Designing an antibody against a Chitinophaga RES domain protein

The surface this antibody covers, on a RES domain-containing protein from Chitinophaga, combines a helix bearing hydrophobic and basic side chains with neighboring loops and strands. All structures and outcomes here are computed, not measured: each effect comes from comparing predicted interfaces.

Target sequence: MLLYRLCTKEWQDDLIGDSGRQVDNYWTNAGIPCIYLHNSLSKCMIENRVFYRLGEISQNMVMVEYEVPENNLRVFREEQLPEDWRNDKDPSIARNFGTRQLVAGETFLLAFPSVTMRDDELIYIINPIHPLMKEVRIIRSFYPLRMEVRSRQYHV

Starting antibody Fv: VH: QVQLQQPGAELVKPGASVKMSCKASGYDITKQIMTWVKQRPGQGLEWIGDIFLFFDFINYNEKFKSKATLTVDTSSSTAYMQLRSLTSEDSAVYYCARDYPIPGGPPYGMDYWGQGTSVTVSS VL: DIVLTQSPVSLAVSLGQRATISCRASESLSLGRFDWLYWYQQKPGQAPKLLIYRASSLASGIPARFSGSGSRTDFTLTIHPVEADDVATYYCQQGDSIPLTFGGGTKLEIK

Co-folded model of the target and the binder:
């Protein structure tokens, strides 16, 4: 399947998850190797809007397109998640859950509900220590086009 | 304990520049958004722009793009805003504020503010 | 630019009563699950203080007598019961698109 990541040029070739270990993320603690991906260009831009705020996108930012195998995918729906996982006051609930799934090493591609999007939209997380990682390919990296998230329209 | 410390007042001449500081403590200034806001007496709040070093972005309100320059000195945990070509319309209180994004999660808004720097432009 | 129109410009409310402040956006602020509308309190001589984020979520350390409601273009901040410490100017702010914009403010006074 094709998945997308918005990142700085420094991280555009990252296949070991070093960029994911640099900070805490919604589903993973800092220090855990991972790659966060989205299933469309537009969703990728919306999910990252807090970092570029629908204005000028840094010339250091690139969109990276990955080809990812689907034969070891675990989708977590809301009923399979810890109680109160959306709690803004305790972000450790979601972070600890997602971290446990990655550290276990059994699942290559995890999918969790998007916090921001509706209608069962998913965020995908690659486990880079899984053997299927060697089947992942970077197809291309390109400068993201200006997008207007407010209207949910993206101009190519 | 998150704190943003700003100098209280600056008196400057028309046409000059001023560079004001916002010293952050209690968190890593490189991993969160620093936002700048203007408030003139008797008028509302205006967003000037923001800076986020971890993702290497700076955003400006187009109105302030030729007026303001935002920088961060990571060694001192201090954000700076420089205003140039000052006029009486630049006399205002200028706030810095932290915005706390979590990648893959929702933003919380500007949850911590400095006490503001009062800039007075007078001849 | 998204224009935020607050009403009333000022109001006076007796202690223990309800204060209601309106904010209307020139464009919808709904994106995904959230409405990107924020409320701040500013007391004289102080910086703004975050009260409500994403239209209806109470910020950390804010008393439950503050509440936010509304969606899309029409939003409301409610204070009940009003206390003497609530004398301030209240601002709405949209976080949907740049430039980020604020409402004109509403001054609350005790009657």
């Amino acid at each position: 399947m094709l998945l997308y990541r918005l990142c700085t040029k420094e991280w555009q070739d990252d296949l070991i998850g070093d960029s994911g270990r640099q900070v805490d993320n919604y589903w993973t603690n800092a220090g855990i190797p991972c790659i966060y991906l989205h299933n469309s260009l537009s969703k990728c831009m919306i999910e990252n809007r807090v970092f570029y705020r629908l204005g000028e996108i840094s010339q250091n930012m690139v969109m990276v397109e990955y080809e990812v195998p689907e034969n070891n995918l675990r989708v977590f729906r809301e009923e399979q998640l810890p109680e109160d996982w959306r709690n803004d006051k305790d972000p450790s609930i979601a972070r600890n859950f997602g971290t446990r799934q990655l550290v276990a090493g059994e699942t290559f591609l995890l999918a969790f509900p998007s916090v921001t999007m509706r209608d069962d939209e998913l965020i995908y997380i690659i486990n880079p220590i899984h053997p299927l990682m060697k089947e992942v390919r970077i197809i291309r990296s390109f400068y993201p086009l200006r997008m207007e998230v407010r209207s949910r329209q993206y101009h190519v | 304990q998150v704190q943003l410390q700003q100098p209280g007042a600056e008196l400057v001449k028309p046409g000059a520049s001023v560079k004001m500081s916002c010293k952050a403590s209690g968190y890593d200034i490189t991993k969160q958004i620093m936002t700048w806001v203007k408030q003139r007496p008797g008028q509302g709040l205006e967003w000037i722009g923001d800076i986020f070093l971890f993702f290497d972005f700076i955003n400006y309100n187009e109105k302030f793009k030729s007026k303001a320059t935002l920088t961060v000195d990571t060694s001192s945990s201090t954000a700076y805003m420089q205003l140039r070509s000052l006029t009486s319309e630049d006399s205002a209180v200028y706030y810095c504020a932290r915005d706390y994004p979590i990648p893959g999660g929702p933003p919380y808004g500007m949850d911590y503010w400095g006490q503001g720097t009062s800039v007075t432009v007078s001849s | 630019d998204i224009v935020l129109t607050q009403s009333p410009v000022s109001l006076a409310v007796s202690l223990g009563q309800r204060a209601t402040i309106s904010c209307r956006a020139s464009e919808s602020l709904s994106l995904g699950r959230f409405d990107w509308l924020y409320w701040y309190q500013q007391k004289p001589g102080q910086a703004p203080k975050l009260l409500i984020y994403r239209a209806s979520s109470l910020a950390s350390g804010i008393p439950a007598r503050f509440s936010g409601s509304g969606s899309r273009t029409d939003f409301t901040l409610t204070i009940h019961p009003v206390e003497a410490d609530d004398v301030a100017t209240y601002y709405c702010q949209q976080g949907d698109s740049i430039p980020l914009t604020f409402g004109g403010g509403t001054k609350l006074e005790i009657k």

Numbering runs sequentially along each chain. Each candidate is compared with the parent sequence, the best design so far.

Problem. How do heavy-chain F57Y in CDR-H2 and G104D in CDR-H3 affect the starting design?

Solution. The candidate ranks lower. In the parent, F57 rests against target F51 and Y52, while G104 grazes target Y26, V115 and I123. Added polarity may suit these hydrophobic surroundings poorly, but the candidate cannot be placed reliably, and neither mutation is tested alone.

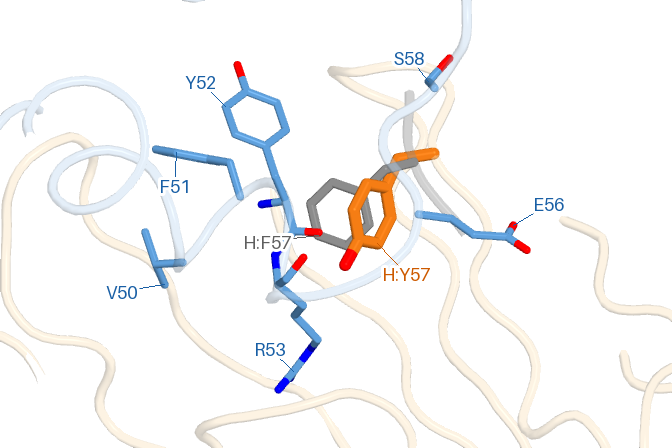
Heavy-chain F57Y near target F51 and Y52, with the old side chain gray, the new one orange and target residues blue. Each close-up shows one of several predicted models, with close polar atoms joined by dashes; the text counts only contacts that most of the models share.

Problem. What follows from heavy-chain D99S in CDR-H3 with light-chain E27D in CDR-L1?

Solution. The pair is predicted to be deleterious. Serine cannot keep the salt bridge from D99 to target R53, a plausible cost, whereas E27 only brushes target R150. The new binding geometry is uncertain, so this remains an inference.

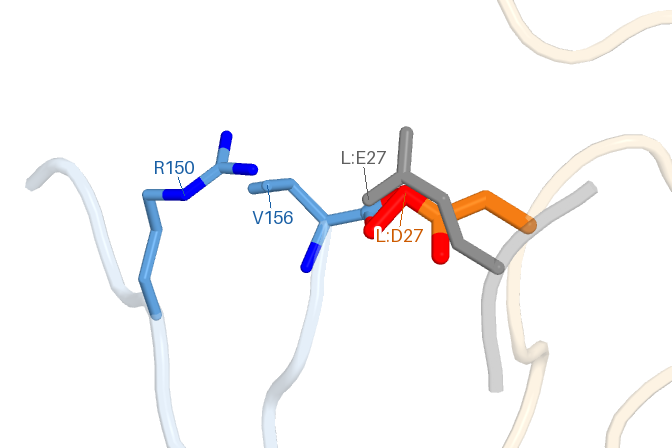
Light-chain E27D near target R150 and V156.

Problem. What does the charge reversal light-chain R54E do in CDR-L2?

Solution. A weaker binder is expected. R54 forms a salt bridge with target D88, and glutamate would probably repel that partner, although no dependable arrangement of the complex emerges.

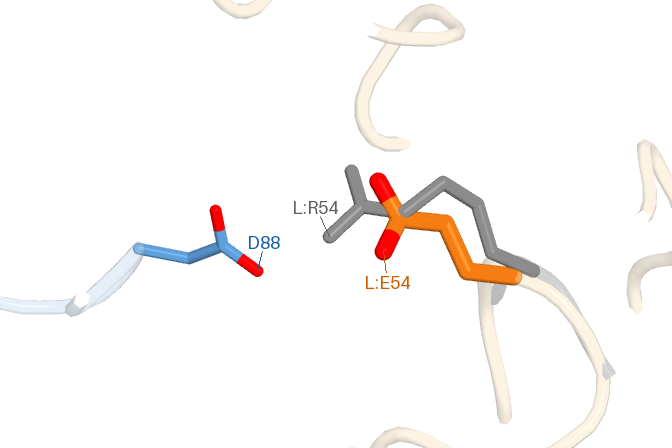
Light-chain R54E laid onto the parent's pose, beside target D88.

Problem. How does heavy-chain D56Y in CDR-H2 fare alongside heavy-chain D99S?

Solution. The candidate ranks lower, and its placement is uncertain. The parent's D56 hydrogen-bonds to target N60 and, through backbone, to target S58. Tyrosine could disturb these links, but losing the D99 salt bridge to target R53 might suffice.

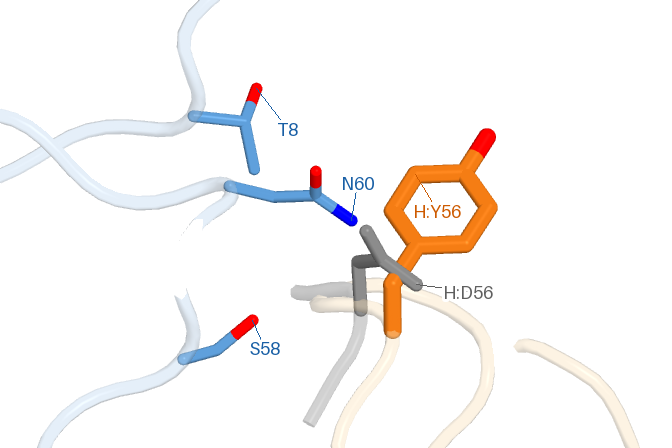
Heavy-chain D56Y near target T8, S58 and N60.

Problem. What happens with heavy-chain P101F in CDR-H3?

Solution. The modelled interface improves greatly, and this becomes the parent sequence. Proline touches target V50 and F51; phenylalanine keeps only V50, and some neighboring contacts also disappear. The contacts do not explain the gain, though a larger hydrophobic ring may fill the space better, or removing proline may relax the loop.

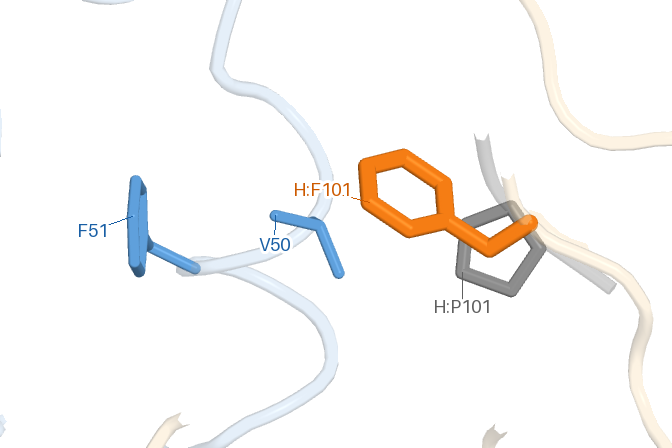
Heavy-chain P101F beside target V50 and F51.

Problem. How does heavy-chain F54I in CDR-H2 compare?

Solution. It is predicted to be neutral and is not kept. Isoleucine lies against target Q22 and V23 just as phenylalanine does, suggesting that this spot needs no aromatic ring.

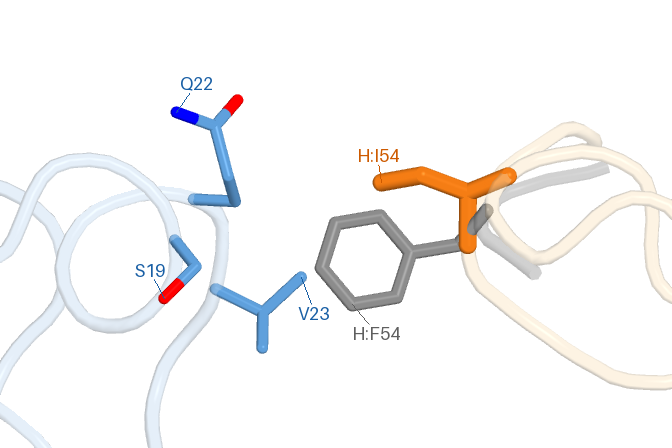
Heavy-chain F54I near target S19, Q22 and V23.

Problem. What is the effect of light-chain L100W in CDR-L3?

Solution. The ranking is about level, so the parent stays. Both side chains lean on target R53, and light-chain G32 loses a backbone hydrogen bond to target R118. The larger ring brings no evident advantage.

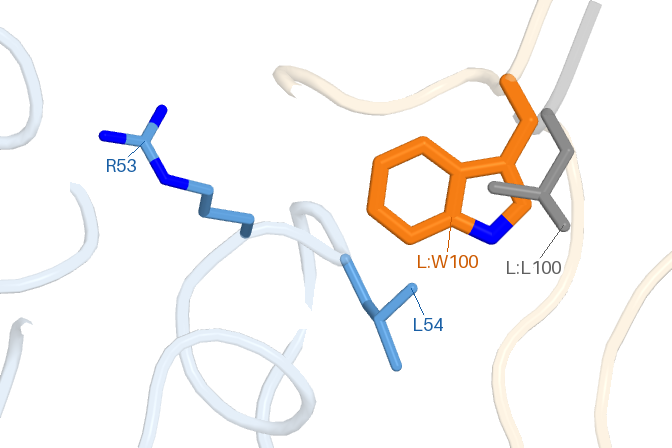
Light-chain L100W near target R53 and L54.

Problem. Where does heavy-chain I58L in CDR-H2 rank?

Solution. It ranks about level with the parent, which is retained. Neither residue makes lasting contact with the target, consistent with an inconsequential exchange of similar side chains.

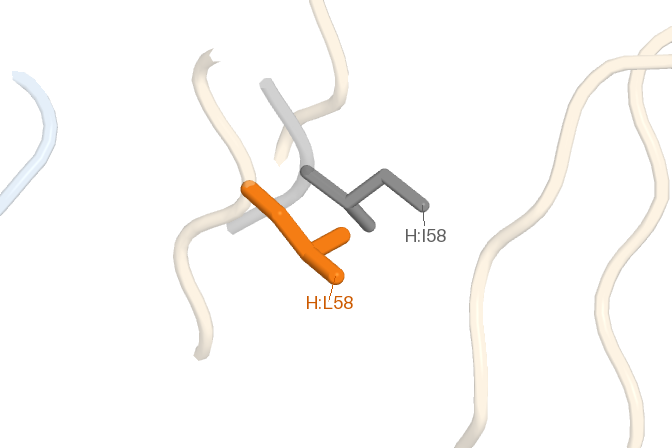
Heavy-chain I58L, with no target residue close enough to draw.

Problem. What do light-chain L29I and F34S do together in CDR-L1?

Solution. The modelled interface deteriorates. Position 29 has no consistent target contact either way. F34 covers target V115 and T116, whereas serine offers a hydrogen bond to the T116 backbone, and light-chain R33 loses its own backbone bond there. The polar contact probably fails to replace the ring's packing, though this pair cannot establish that.

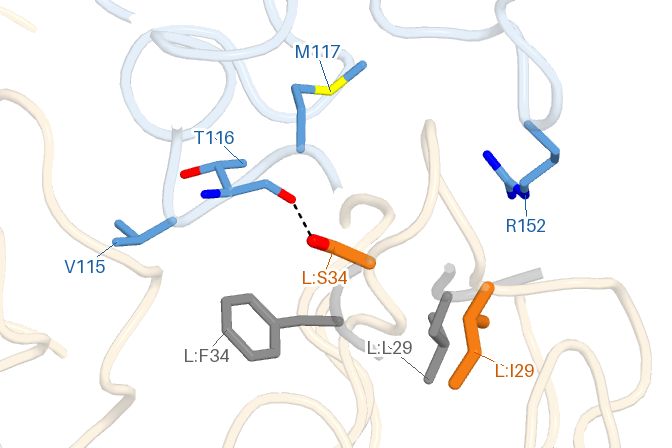
Light-chain L29I and F34S near target V115, T116, M117 and R152.

Problem. How does light-chain R54D in CDR-L2 combine with light-chain S97G in CDR-L3?

Solution. The candidate is expected to be a weaker binder. Aspartate loses the salt bridge to target D88, while position 97 stays in only marginal contact. Together with R54E, this points to the charge reversal as the likelier cause.

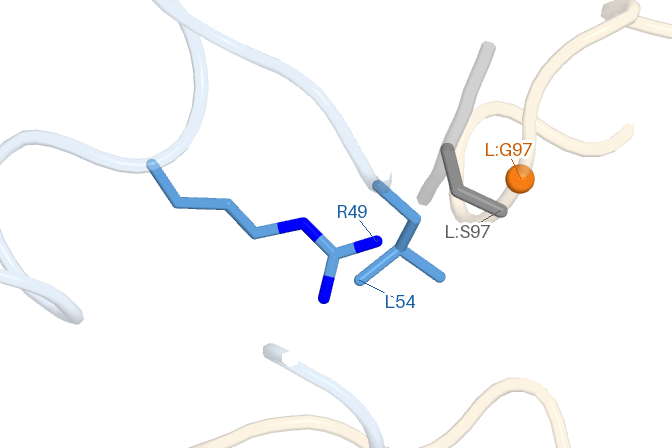
Light-chain S97G near target R49 and L54.

Problem. What comes of heavy-chain G104Y in CDR-H3?

Solution. It ranks far higher and is carried forward. Glycine skims target Y26 and V115, whereas tyrosine reaches target N25, Y36, H38 and I123. Heavy-chain I102 also gains contact with target Y26. The ring appears to fill a partly aromatic space that glycine leaves empty, something the earlier aspartate would be poorly suited to do.

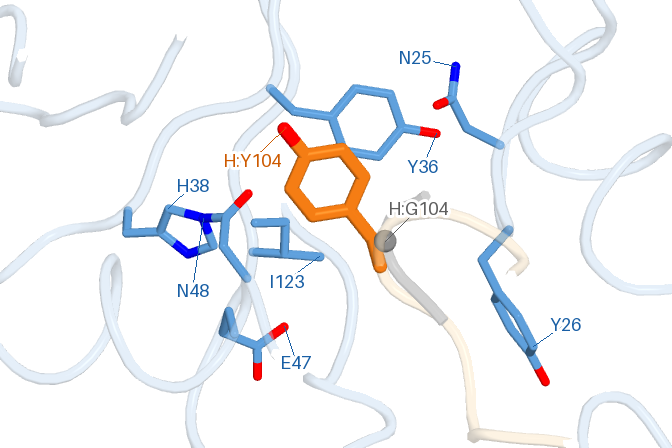
Heavy-chain G104Y among target N25, Y26, Y36, H38 and I123.

Problem. What results from heavy-chain Y108F in CDR-H3 with light-chain D96Y in CDR-L3?

Solution. The pair is predicted to be neutral and is set aside. F108 sits more closely against target D88, and Y96 hydrogen-bonds to target H155. Losses elsewhere, including heavy-chain Y104 against target H38, may offset these gains.

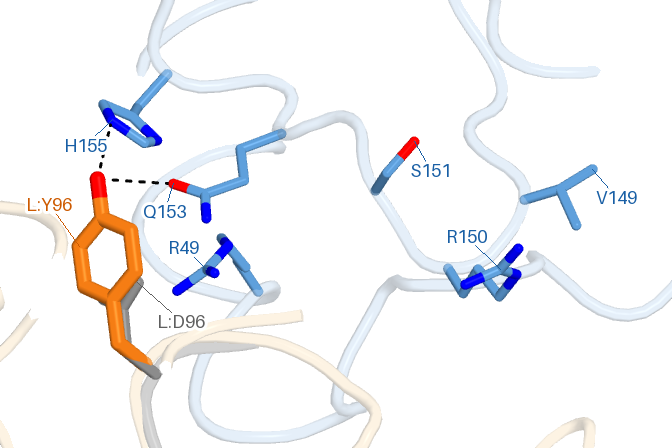
Light-chain D96Y near target R150, S151 and H155.

Problem. How do heavy-chain I33T in CDR-H1 and light-chain L58A in CDR-L2 fare?

Solution. The modelled interface holds about steady, and the parent stays. The I33 contact with target V50 and the L58 backbone hydrogen bond to target K89 both vanish. Heavy-chain F52, F55 and F57 gain contact with target Y52, perhaps compensating.

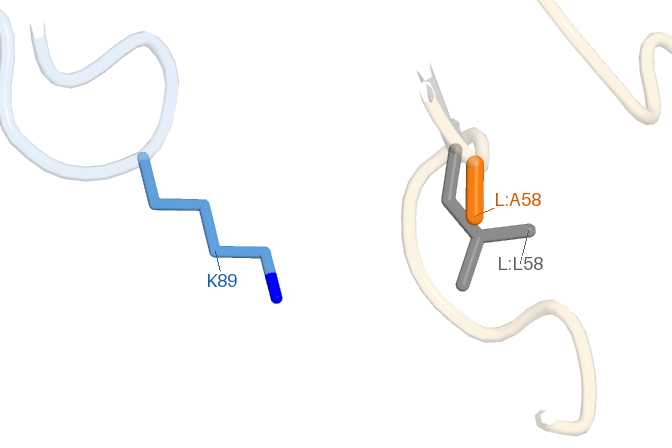
Light-chain L58A near target K89.

Problem. What does light-chain D96L do in CDR-L3?

Solution. The ranking hardly moves, so it is not adopted. Aspartate brushes target S151, and leucine brushes target R49 and R53. Neither seems engaged enough for its chemistry to matter.

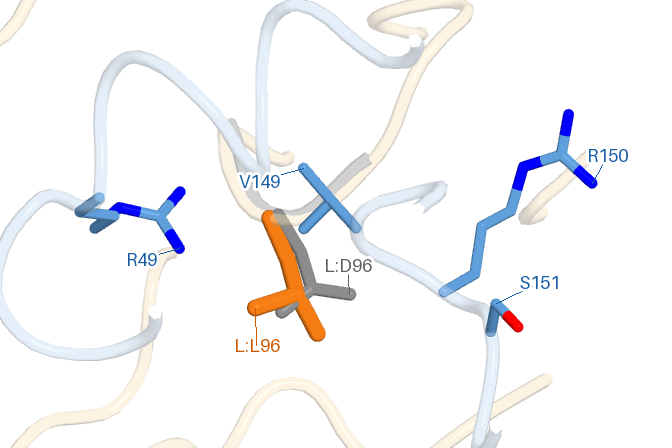
Light-chain D96L near target R49, R150 and S151.

Problem. What follows from heavy-chain P107L in CDR-H3 with light-chain I98A in CDR-L3?

Solution. The pair is predicted to be beneficial and joins the parent sequence. P107 only grazes target R49, whereas leucine settles against target V50. A98 gives up isoleucine's packing with target R53 and L54 for a backbone-to-backbone hydrogen bond with R53. Heavy-chain P106 and Y108 also gain contacts with target D88. Added hydrophobic contact and a closer backbone approach could both help, but their shares cannot be separated.

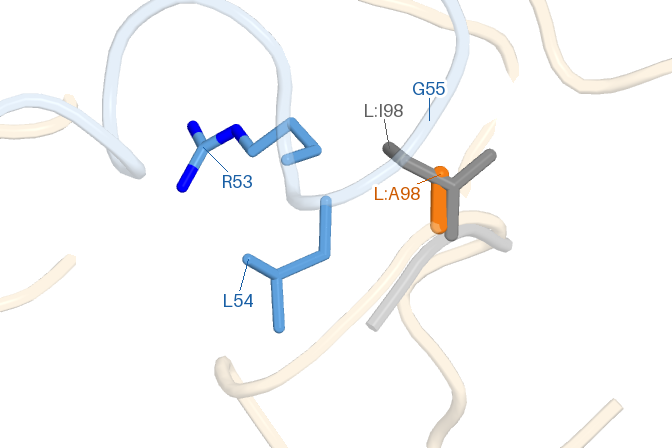
Light-chain I98A near target R53, L54 and G55.

Problem. How does light-chain F34T in CDR-L1 compare?

Solution. A much weaker binder is expected. Phenylalanine lies against target T116, which threonine scarcely reaches, and more distant contacts go too, including the light-chain E27 salt bridge to target R150. As the F34S candidate also suggests, a small polar residue seems unable to replace this ring.

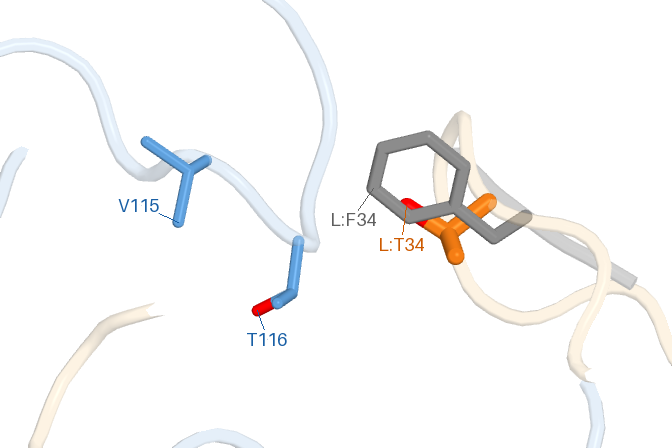
Light-chain F34T beside target V115 and T116.

Problem. What is the effect of light-chain S30T in CDR-L1 with light-chain S60N in CDR-L2?

Solution. They are predicted to be neutral, leaving the parent in place. Position 30 has no persistent target contact, and position 60 stays at the fringe of target K89, so these mild changes apparently have little to act on.

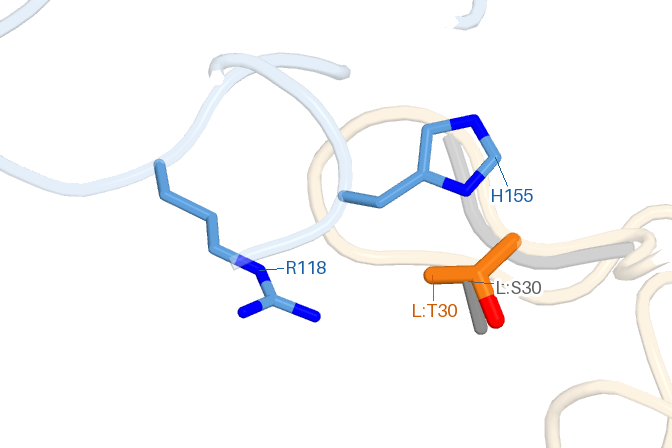
Light-chain S30T near target R118 and H155.

The best design carries heavy-chain P101F, G104Y and P107L with light-chain I98A. It ranks far above the start, and its interface is predicted with confidence.

Final sequence: VH: QVQLQQPGAELVKPGASVKMSCKASGYDITKQIMTWVKQRPGQGLEWIGDIFLFFDFINYNEKFKSKATLTVDTSSSTAYMQLRSLTSEDSAVYYCARDYFIPYGPLYGMDYWGQGTSVTVSS VL: DIVLTQSPVSLAVSLGQRATISCRASESLSLGRFDWLYWYQQKPGQAPKLLIYRASSLASGIPARFSGSGSRTDFTLTIHPVEADDVATYYCQQGDSAPLTFGGGTKLEIK

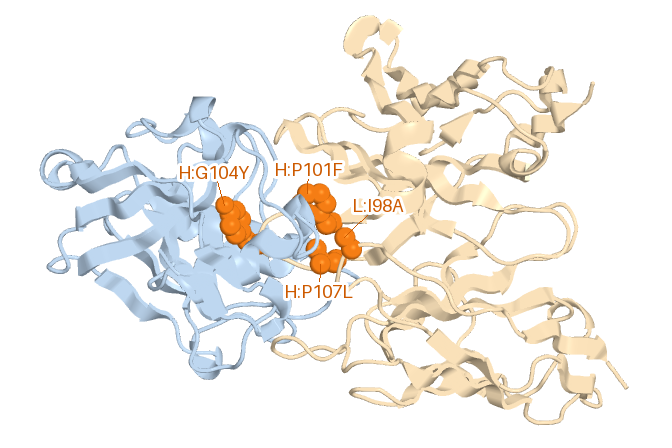
The final complex, with the target pale blue, the binder pale orange and the side chains that differ from the start as orange spheres.

On this target, the predictions favor a bulky, hydrophobic CDR-H3: phenylalanine at heavy-chain 101 against target V50 and F51, and tyrosine at heavy-chain 104 against target Y36, H38 and I123. Leucine at heavy-chain 107 and alanine at light-chain 98 are favored as a pair. Heavy-chain F52, F55 and F57 complete the cover over target F51, and light-chain F34 supplies a ring against target T116.

The predictions also favor complementary charges, with light-chain R54 facing target D88 and, on less direct evidence, heavy-chain D99 joining D50 at target R53. They argue against an acid at light-chain 54 or a small polar residue at light-chain 34 and, more tentatively, against removing heavy-chain D99. The substitutions tried alone at heavy-chain 54 and 58 and light-chain 96 and 100 are tolerated but offer no predicted gain.